The part of the target this binder covers is mostly an open sheet: greasy side chains and aromatic rings on neighbouring strands, with acidic residues dotted around the rim and a helix and some loops at the edges. The target is a GNAT-family acetyltransferase protein from Actinoplanes, and the binder is an 80-residue minibinder. Everything below, structures and binding outcomes alike, is computed from models rather than measured at a bench, so read each effect as a prediction.

Target sequence: MDQGGVLHIAYRGSEAVGFTVVVGAELVYLAVDPHSWGSGVGSALLAHVDAEARVAGFSELELWVIAGNERAIAVYERAGWTRTSNVKNGERRLVRQLTDD

Starting binder sequence: NKDLKIEKIELKLPPKVSKKKYKKIKKKIRKELDKKLEEITGKLTAFSSASFNGEKTSLSSSQFQKLVQFAPSLLPKLFN

Co-folded model of the target and the binder:
């Protein structure tokens, strides 16, 4: 269960405009067509990933993002992800808490 | 807005993968996607590859479609 991989593809009409790759409790990849930046595609994909992870019983998600990519970090933070102090190989670990008791 | 439709595709991972190999698989997924992006764009230094994992991605929408079409084929490349 915690070793499963999932690809989510967001379409606008027949055109793919973004996708994620999630493996277990890690968001491994998130890509949004640059022509669709600022149109809510990233947020929609992240909300979908959150919902899927909650159903799968995960309490936390993680990701690693290039530490200087403030645009991406801001998107993640608006979606409820928290940056951590953990930086490795130029990438920062962010976490998403899925339970709030 | 309700214009977006999200499709789910399961990437069937082997059921008995060691913790160390599982970690390598996750990193290889990122590397294979970045490598494919490099092939599509012709840029050798596009390791900050995706819009949210790198700021220097300059993809056309047709190039983005090629990357999306590649993603479902990741598992055969990672486990064979």

In the starting model, the binder lays a strand (residues 5 to 11) along target residues G5 to Y11, pairing backbone to backbone. Two binder helices cover the sheet. Binder F64 sits in the middle, against target A16, V17, G18, F19, A31, V32 and D33, while binder L33, L67 and V68 gather around target F19. Binder K8, K26 and R30 pair with target acids E52, E26 and E91. Each mutant below is compared with the best design so far.

The first mutant is L4Y/L33K/E55D. The variant shows far poorer predicted binding, so the start stays the best. Binder L4 originally touches target R12 and V41, L33 sits on F19 and Y29, and E55 has no steady contact. None of the three has a reliably modelled position afterwards. A likely contributor is L33K, which puts a charge where a greasy side chain met two rings, but the trio isn't separated.

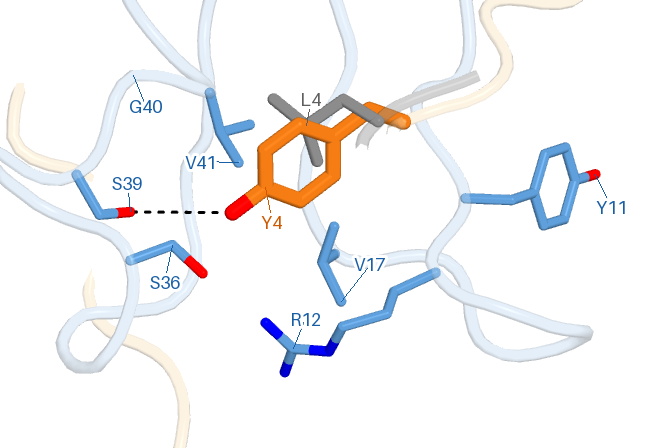
Close-up of L4Y, old side chain gray and new one orange, with target residues including R12 and V41 in blue. Only one of the repeated predictions is pictured each time, with dashes for its possible hydrogen bonds; only those that persist from model to model count as bonds in the text.

F52D/E55D/V68A on the binder: predicted binding is about flat vs. the best design so far, which is kept. F52 leaves target L30, V32 and V75, and D52 rests on W37 instead. A68 keeps F19 but loses I9 and A16, and D55 makes only faint contact. Binder L75 picks up target V21, which may offset some of the loss. As a set, these trims look tolerated.

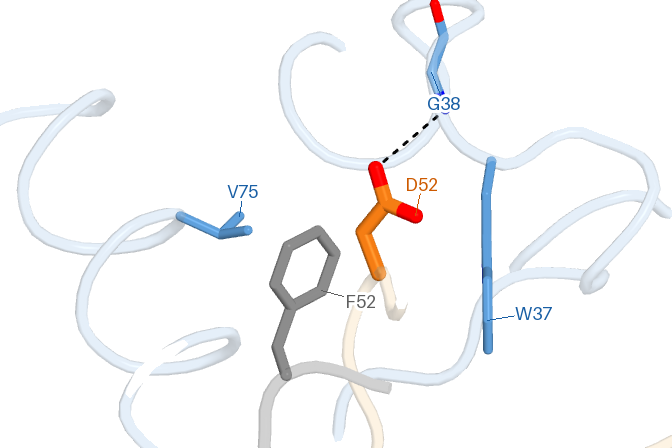
Close-up of F52D, with the old binder laid onto the new pose and target W37, G38 and V75 drawn.

Next is D3Y/R30Y. The change hurts predicted binding, and it isn't carried forward. Position 3 grazes target Y11, R12 and G13 equally lightly before and after. R30 starts with a salt bridge to target E91 and contacts with V28 and Y29; Y30 keeps only V28. Tyrosine has no positive charge to offer this acidic edge, which plausibly explains part of the drop.

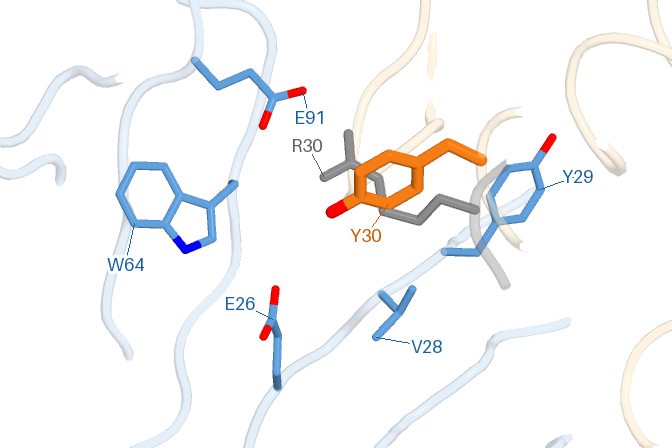
Close-up of R30Y, with target E26, V28, Y29, W64 and E91 drawn.

The I6V/E7F variant shows roughly unchanged predicted binding, so the best design so far stands. V6 still sits on target H8, A10 and H48, losing only L45. F7 gives up the side-chain H-bond to target Y11 but still packs against that ring, and its backbone bond to I9 survives. Both swaps keep a side chain that can make greasy contact, which fits the flat result.

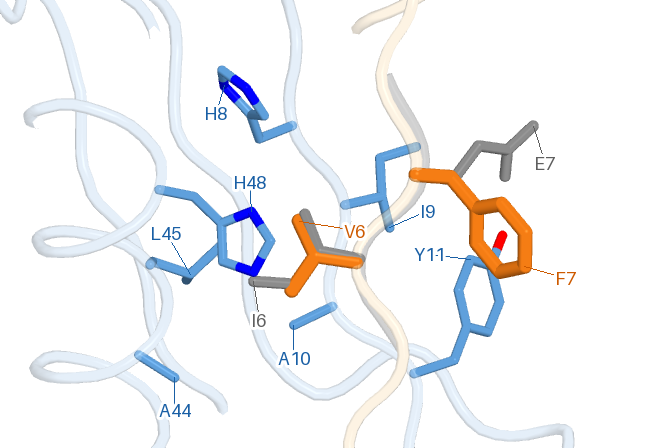
Close-up of I6V and E7F, with target residues including H8, Y11, L45 and H48 drawn.

K8S/Y22V/K26N on the binder: predicted binding is again about level with the best design so far, and nothing is adopted. K8 loses its salt bridge to target E52, with S8 H-bonding to H8 instead. N26 swaps a salt bridge to target E26 for an H-bond and keeps its packing. V22 loses Y22's H-bond to the G24 backbone and only brushes Q3 and V23. The replacement polar contacts may cover for the lost charges.

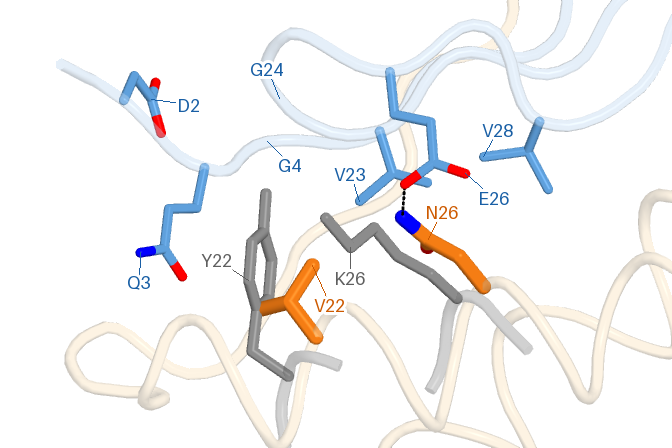
Close-up of K26N and Y22V, with target residues including Q3, V23, G24, E26 and V28 drawn.

The next mutant pairs E7V with L67D. The change hurts predicted binding badly, and the best design so far is unchanged. Neither new side chain has a dependable modelled position, so there are no new contacts to read. Binder L67 normally packs on target F19, and an acid there is a poor match for a greasy ring. E7F came through in its own pairing, so L67D is the likelier problem, though that isn't proven.

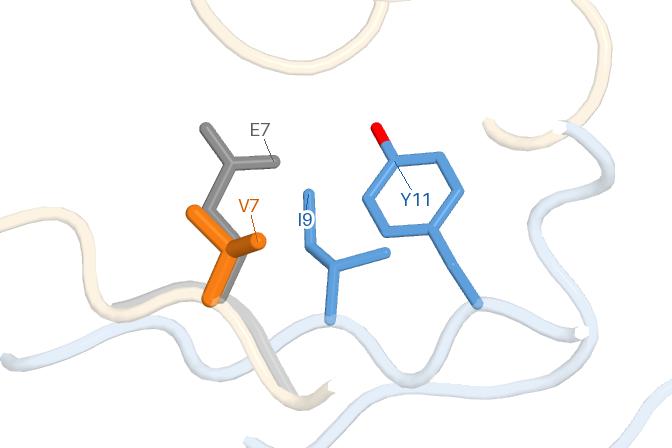
Close-up of E7V, with target I9 and Y11 drawn.

The G54M/F64E/L67M variant shows far poorer predicted binding and is dropped. G54 has no steady contact to lose, but F64 fills the centre of the interface and L67 sits on target F19. No trustworthy placement comes back for any of the three. F64E would put a negative charge among greasy residues and close to the acid D33, which is my main suspect, but the set is tested only together.

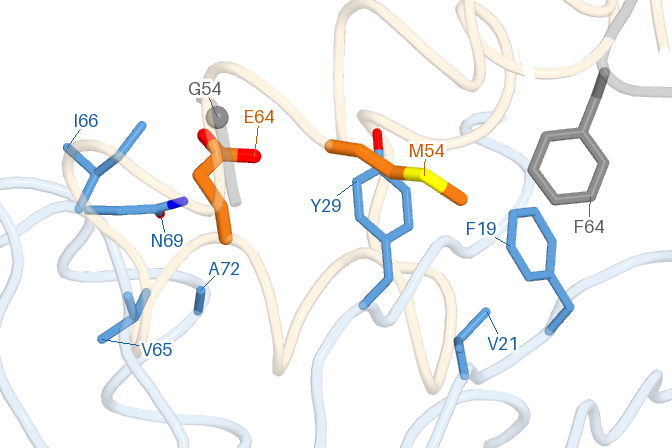
Close-up of F64E and G54M, with the variant laid onto the earlier design's pose and target residues including F19, Y29 and N69 drawn.

E7K/K43S on the binder: predicted binding is about flat vs. the best design so far, which stays put. K7 loses the side-chain H-bond to target Y11 but keeps the ring contact and the backbone bond to I9. Position 43 has no steady target contact either way. Along with E7F, this suggests the strand's backbone matters more here than the exact side chain.

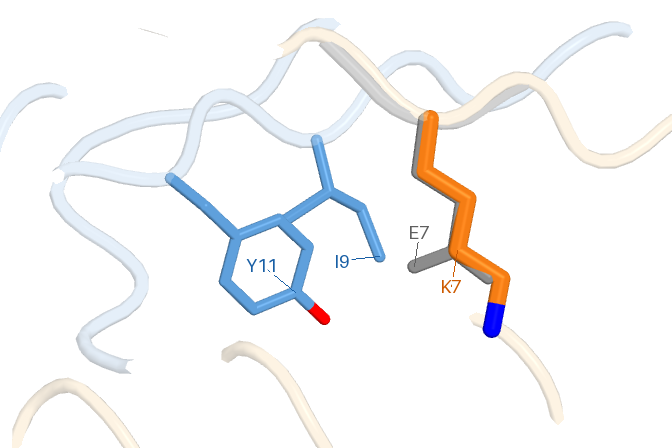
Close-up of E7K, with target I9 and Y11 drawn.

Now E7D/F64Y. The change hurts predicted binding, so it isn't kept. D7 holds the backbone bond to target I9 and the contact with Y11, losing the same H-bond that E7K and E7F lose. Y64 keeps target A31, V32 and D33 but lets go of A16, V17, G18 and F19, and binder L33 also loses F19. The added hydroxyl makes the ring more polar, perhaps a poor fit for this greasy centre.

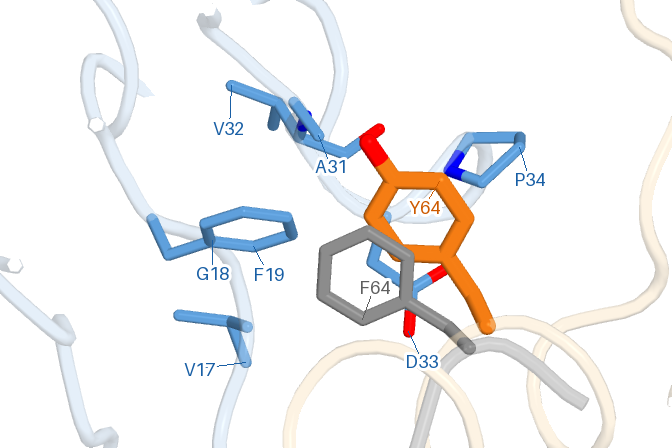
Close-up of F64Y, with target residues including V17, G18, F19, A31, V32 and D33 drawn.

The L59K/V68F variant shows far poorer predicted binding, and the best design so far is retained. The whole pose shifts. K59 loses target P34, and F68 trades I9, A16 and F19 for Y29. Binder Y22 and K26 also lose their hold on V23. Phenylalanine is much bigger than valine, so crowding may be pushing the helix, but L59K could contribute too.

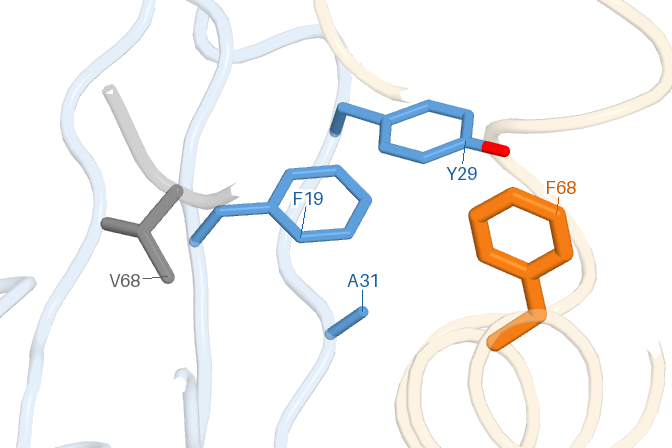
Close-up of V68F, with the old binder laid onto the new pose and target F19, Y29 and A31 drawn.

L11F/A50N on the binder: predicted binding is up vs. the best design so far, and both mutations are carried forward. F11 keeps its backbone bond to target G5 but loses side-chain packing on G5 and L7. A50 scarcely meets the target, whereas the N50 side chain H-bonds to the backbone of L27, Y29, L30 and W64, and its own backbone bonds to Y76. Asparagine's polar amide is the plausible source of the gain, though the two changes come together.

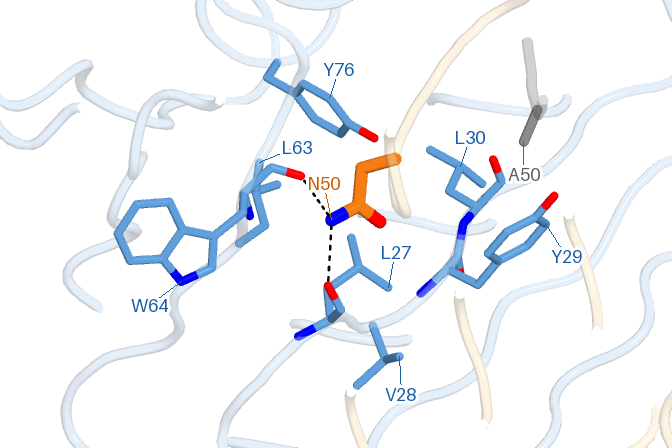
Close-up of A50N, with the old binder laid onto the new pose and target residues including L27, Y29, L30, W64 and Y76 drawn.

On that new background comes N53V/L67F. The change hurts predicted binding and is left out. V53 has a weaker hold on target W37 than N53 did. F67 keeps F19 and adds Y29, but neighbours lose out: binder I29 drops V21, L33 drops F19 and K56 drops W37. The larger ring may be crowding the helices.

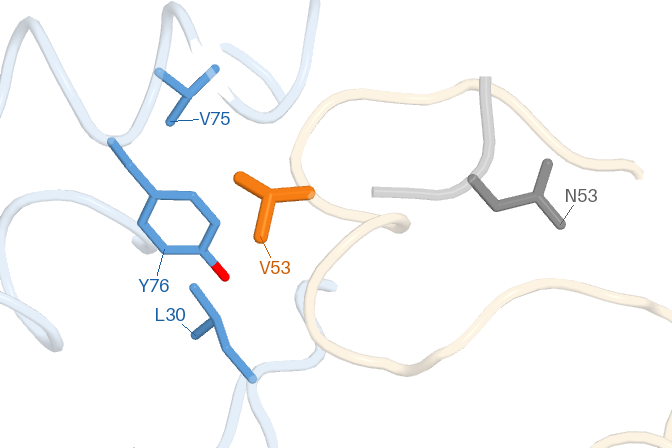
Close-up of N53V, with the old binder laid onto the new pose and target L30, V75 and Y76 drawn.

The E7K/K12Y/Q65V variant shows poorer predicted binding, so the best design so far stays. K7 behaves as it did before, and position 12 makes only slight contact either way. Q65 H-bonds to the backbone of target A16, and V65 can't, since its side chain is nonpolar. N50 also loses its bonds to L27, Y29 and Y76. Q65V looks the most suspicious of the three, without being isolated.

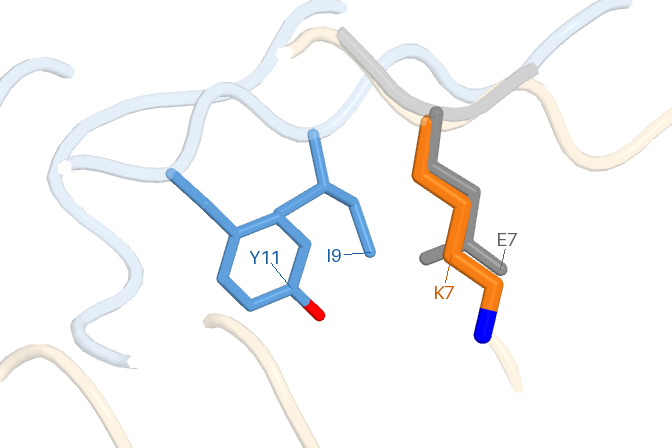
Close-up of E7K, with target I9 and Y11 drawn.

L33F/L67W on the binder: predicted binding is far down vs. the best design so far, and neither mutation is kept. Oddly, both new side chains touch more: F33 adds target V21, and W67 adds Y29 and A31. Meanwhile L13 loses its backbone bond to Q3, Y22 its bond to the G24 backbone, and I29 its contact with V21. Too much bulk in one place is a reasonable guess.

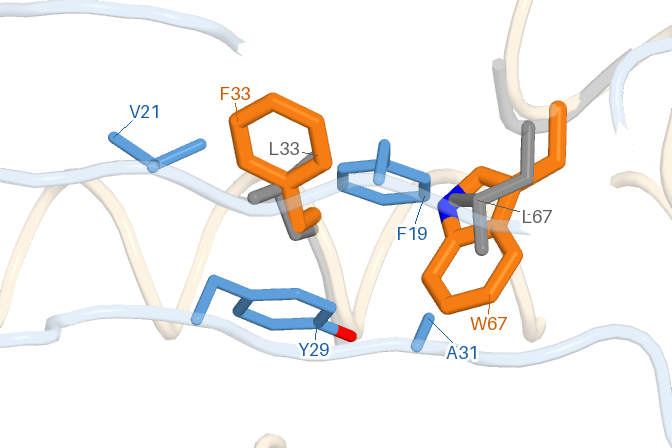
Close-up of L33F and L67W, with target F19, V21, Y29 and A31 drawn.

Next up, L13R/N50P. The change hurts predicted binding and is discarded. R13 loses the backbone bond to target Q3 and most of its packing there. P50 loses the whole H-bond set and just grazes L30, while binder S51 loses N69. Proline has no side-chain amide to replace asparagine's, which fits the earlier gain with A50N, although L13R muddies the comparison.

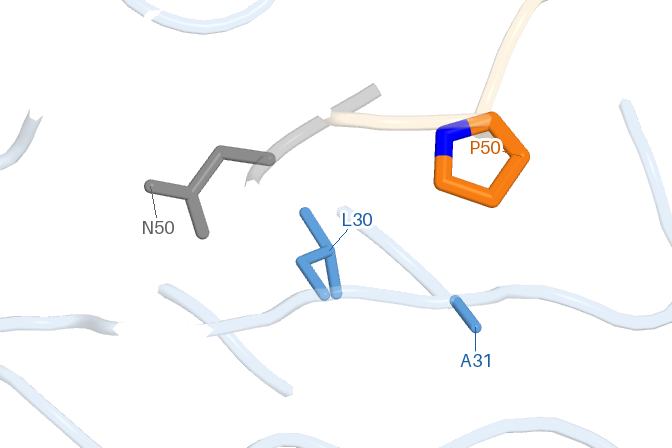
Close-up of N50P, with the old binder laid onto the new pose and target L30 and A31 drawn.

The Y22I/D34N/P76S variant shows better predicted binding, and all three mutations are carried forward. I22 gives up H-bonds to the backbone of target D2 and G24 and only skims V23. N34 keeps both its H-bond to Y29 and its packing there, and position 76 has no steady contact before or after. L13 loses its bond to Q3, and R30 its salt bridge to E91. The contacts don't explain this gain.

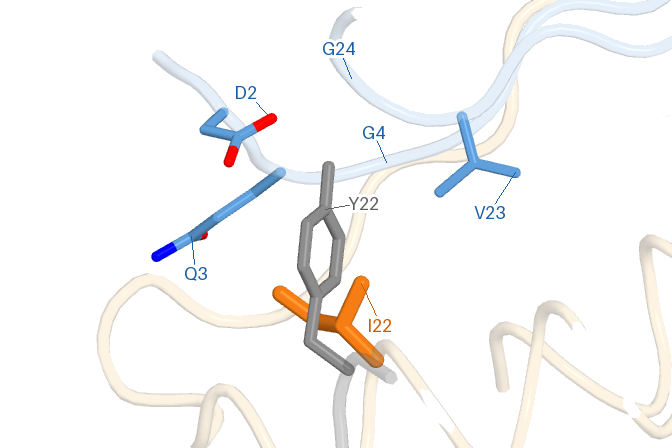
Close-up of Y22I, with target D2, Q3, G4, V23 and G24 drawn.

That last mutant is the overall best. It carries L11F, A50N, Y22I, D34N and P76S, and its predicted binding is far better than the start's, with a confidently modelled interface.

Final binder sequence: NKDLKIEKIEFKLPPKVSKKKIKKIKKKIRKELNKKLEEITGKLTAFSSNSFNGEKTSLSSSQFQKLVQFAPSLLSKLFN

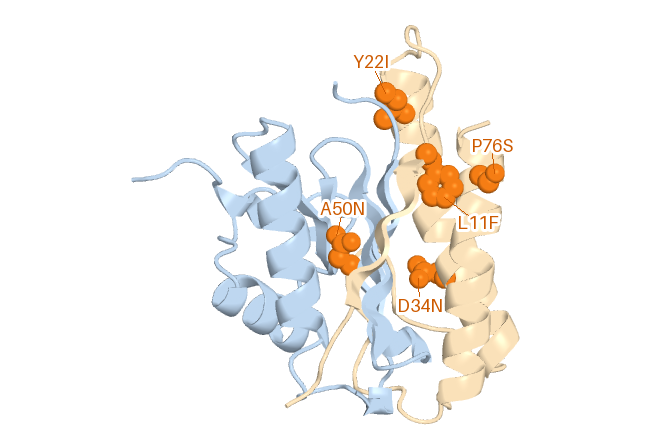
The whole final complex, target pale blue and binder pale orange, with the side chains that differ from the start as orange spheres.

So what does this target want? The predictions favor a greasy core of fitted size: phenylalanine at binder 64 for the pocket around target A16 to F19 and A31 to D33, and leucine at 33 and 67 against F19 and Y29. Every mutant touching 64 or 67 scores worse, whether the swap is charged, more polar or simply bulkier, though always in company. At 68, small seems safer than large: alanine sits in a flat set, phenylalanine in a very poor one.

Around that core, they favor polar side chains that can reach exposed backbone: asparagine at 50 and, more tentatively, glutamine at 65. Strand 5 to 11 should keep its backbone pairing, while position 7 tolerates several side chains. Positive charge suits the acidic rim, but K8 and K26 can be swapped for small polar residues at little predicted cost, and R30 does fine in the final model facing E26 instead of E91. Tyrosine at 22 isn't needed.

What to avoid: charges pointed at F19 and its greasy neighbours, oversized rings at 67 and 68, and proline at 50. And don't just count contacts, because L33F/L67W gains several and still fares far worse.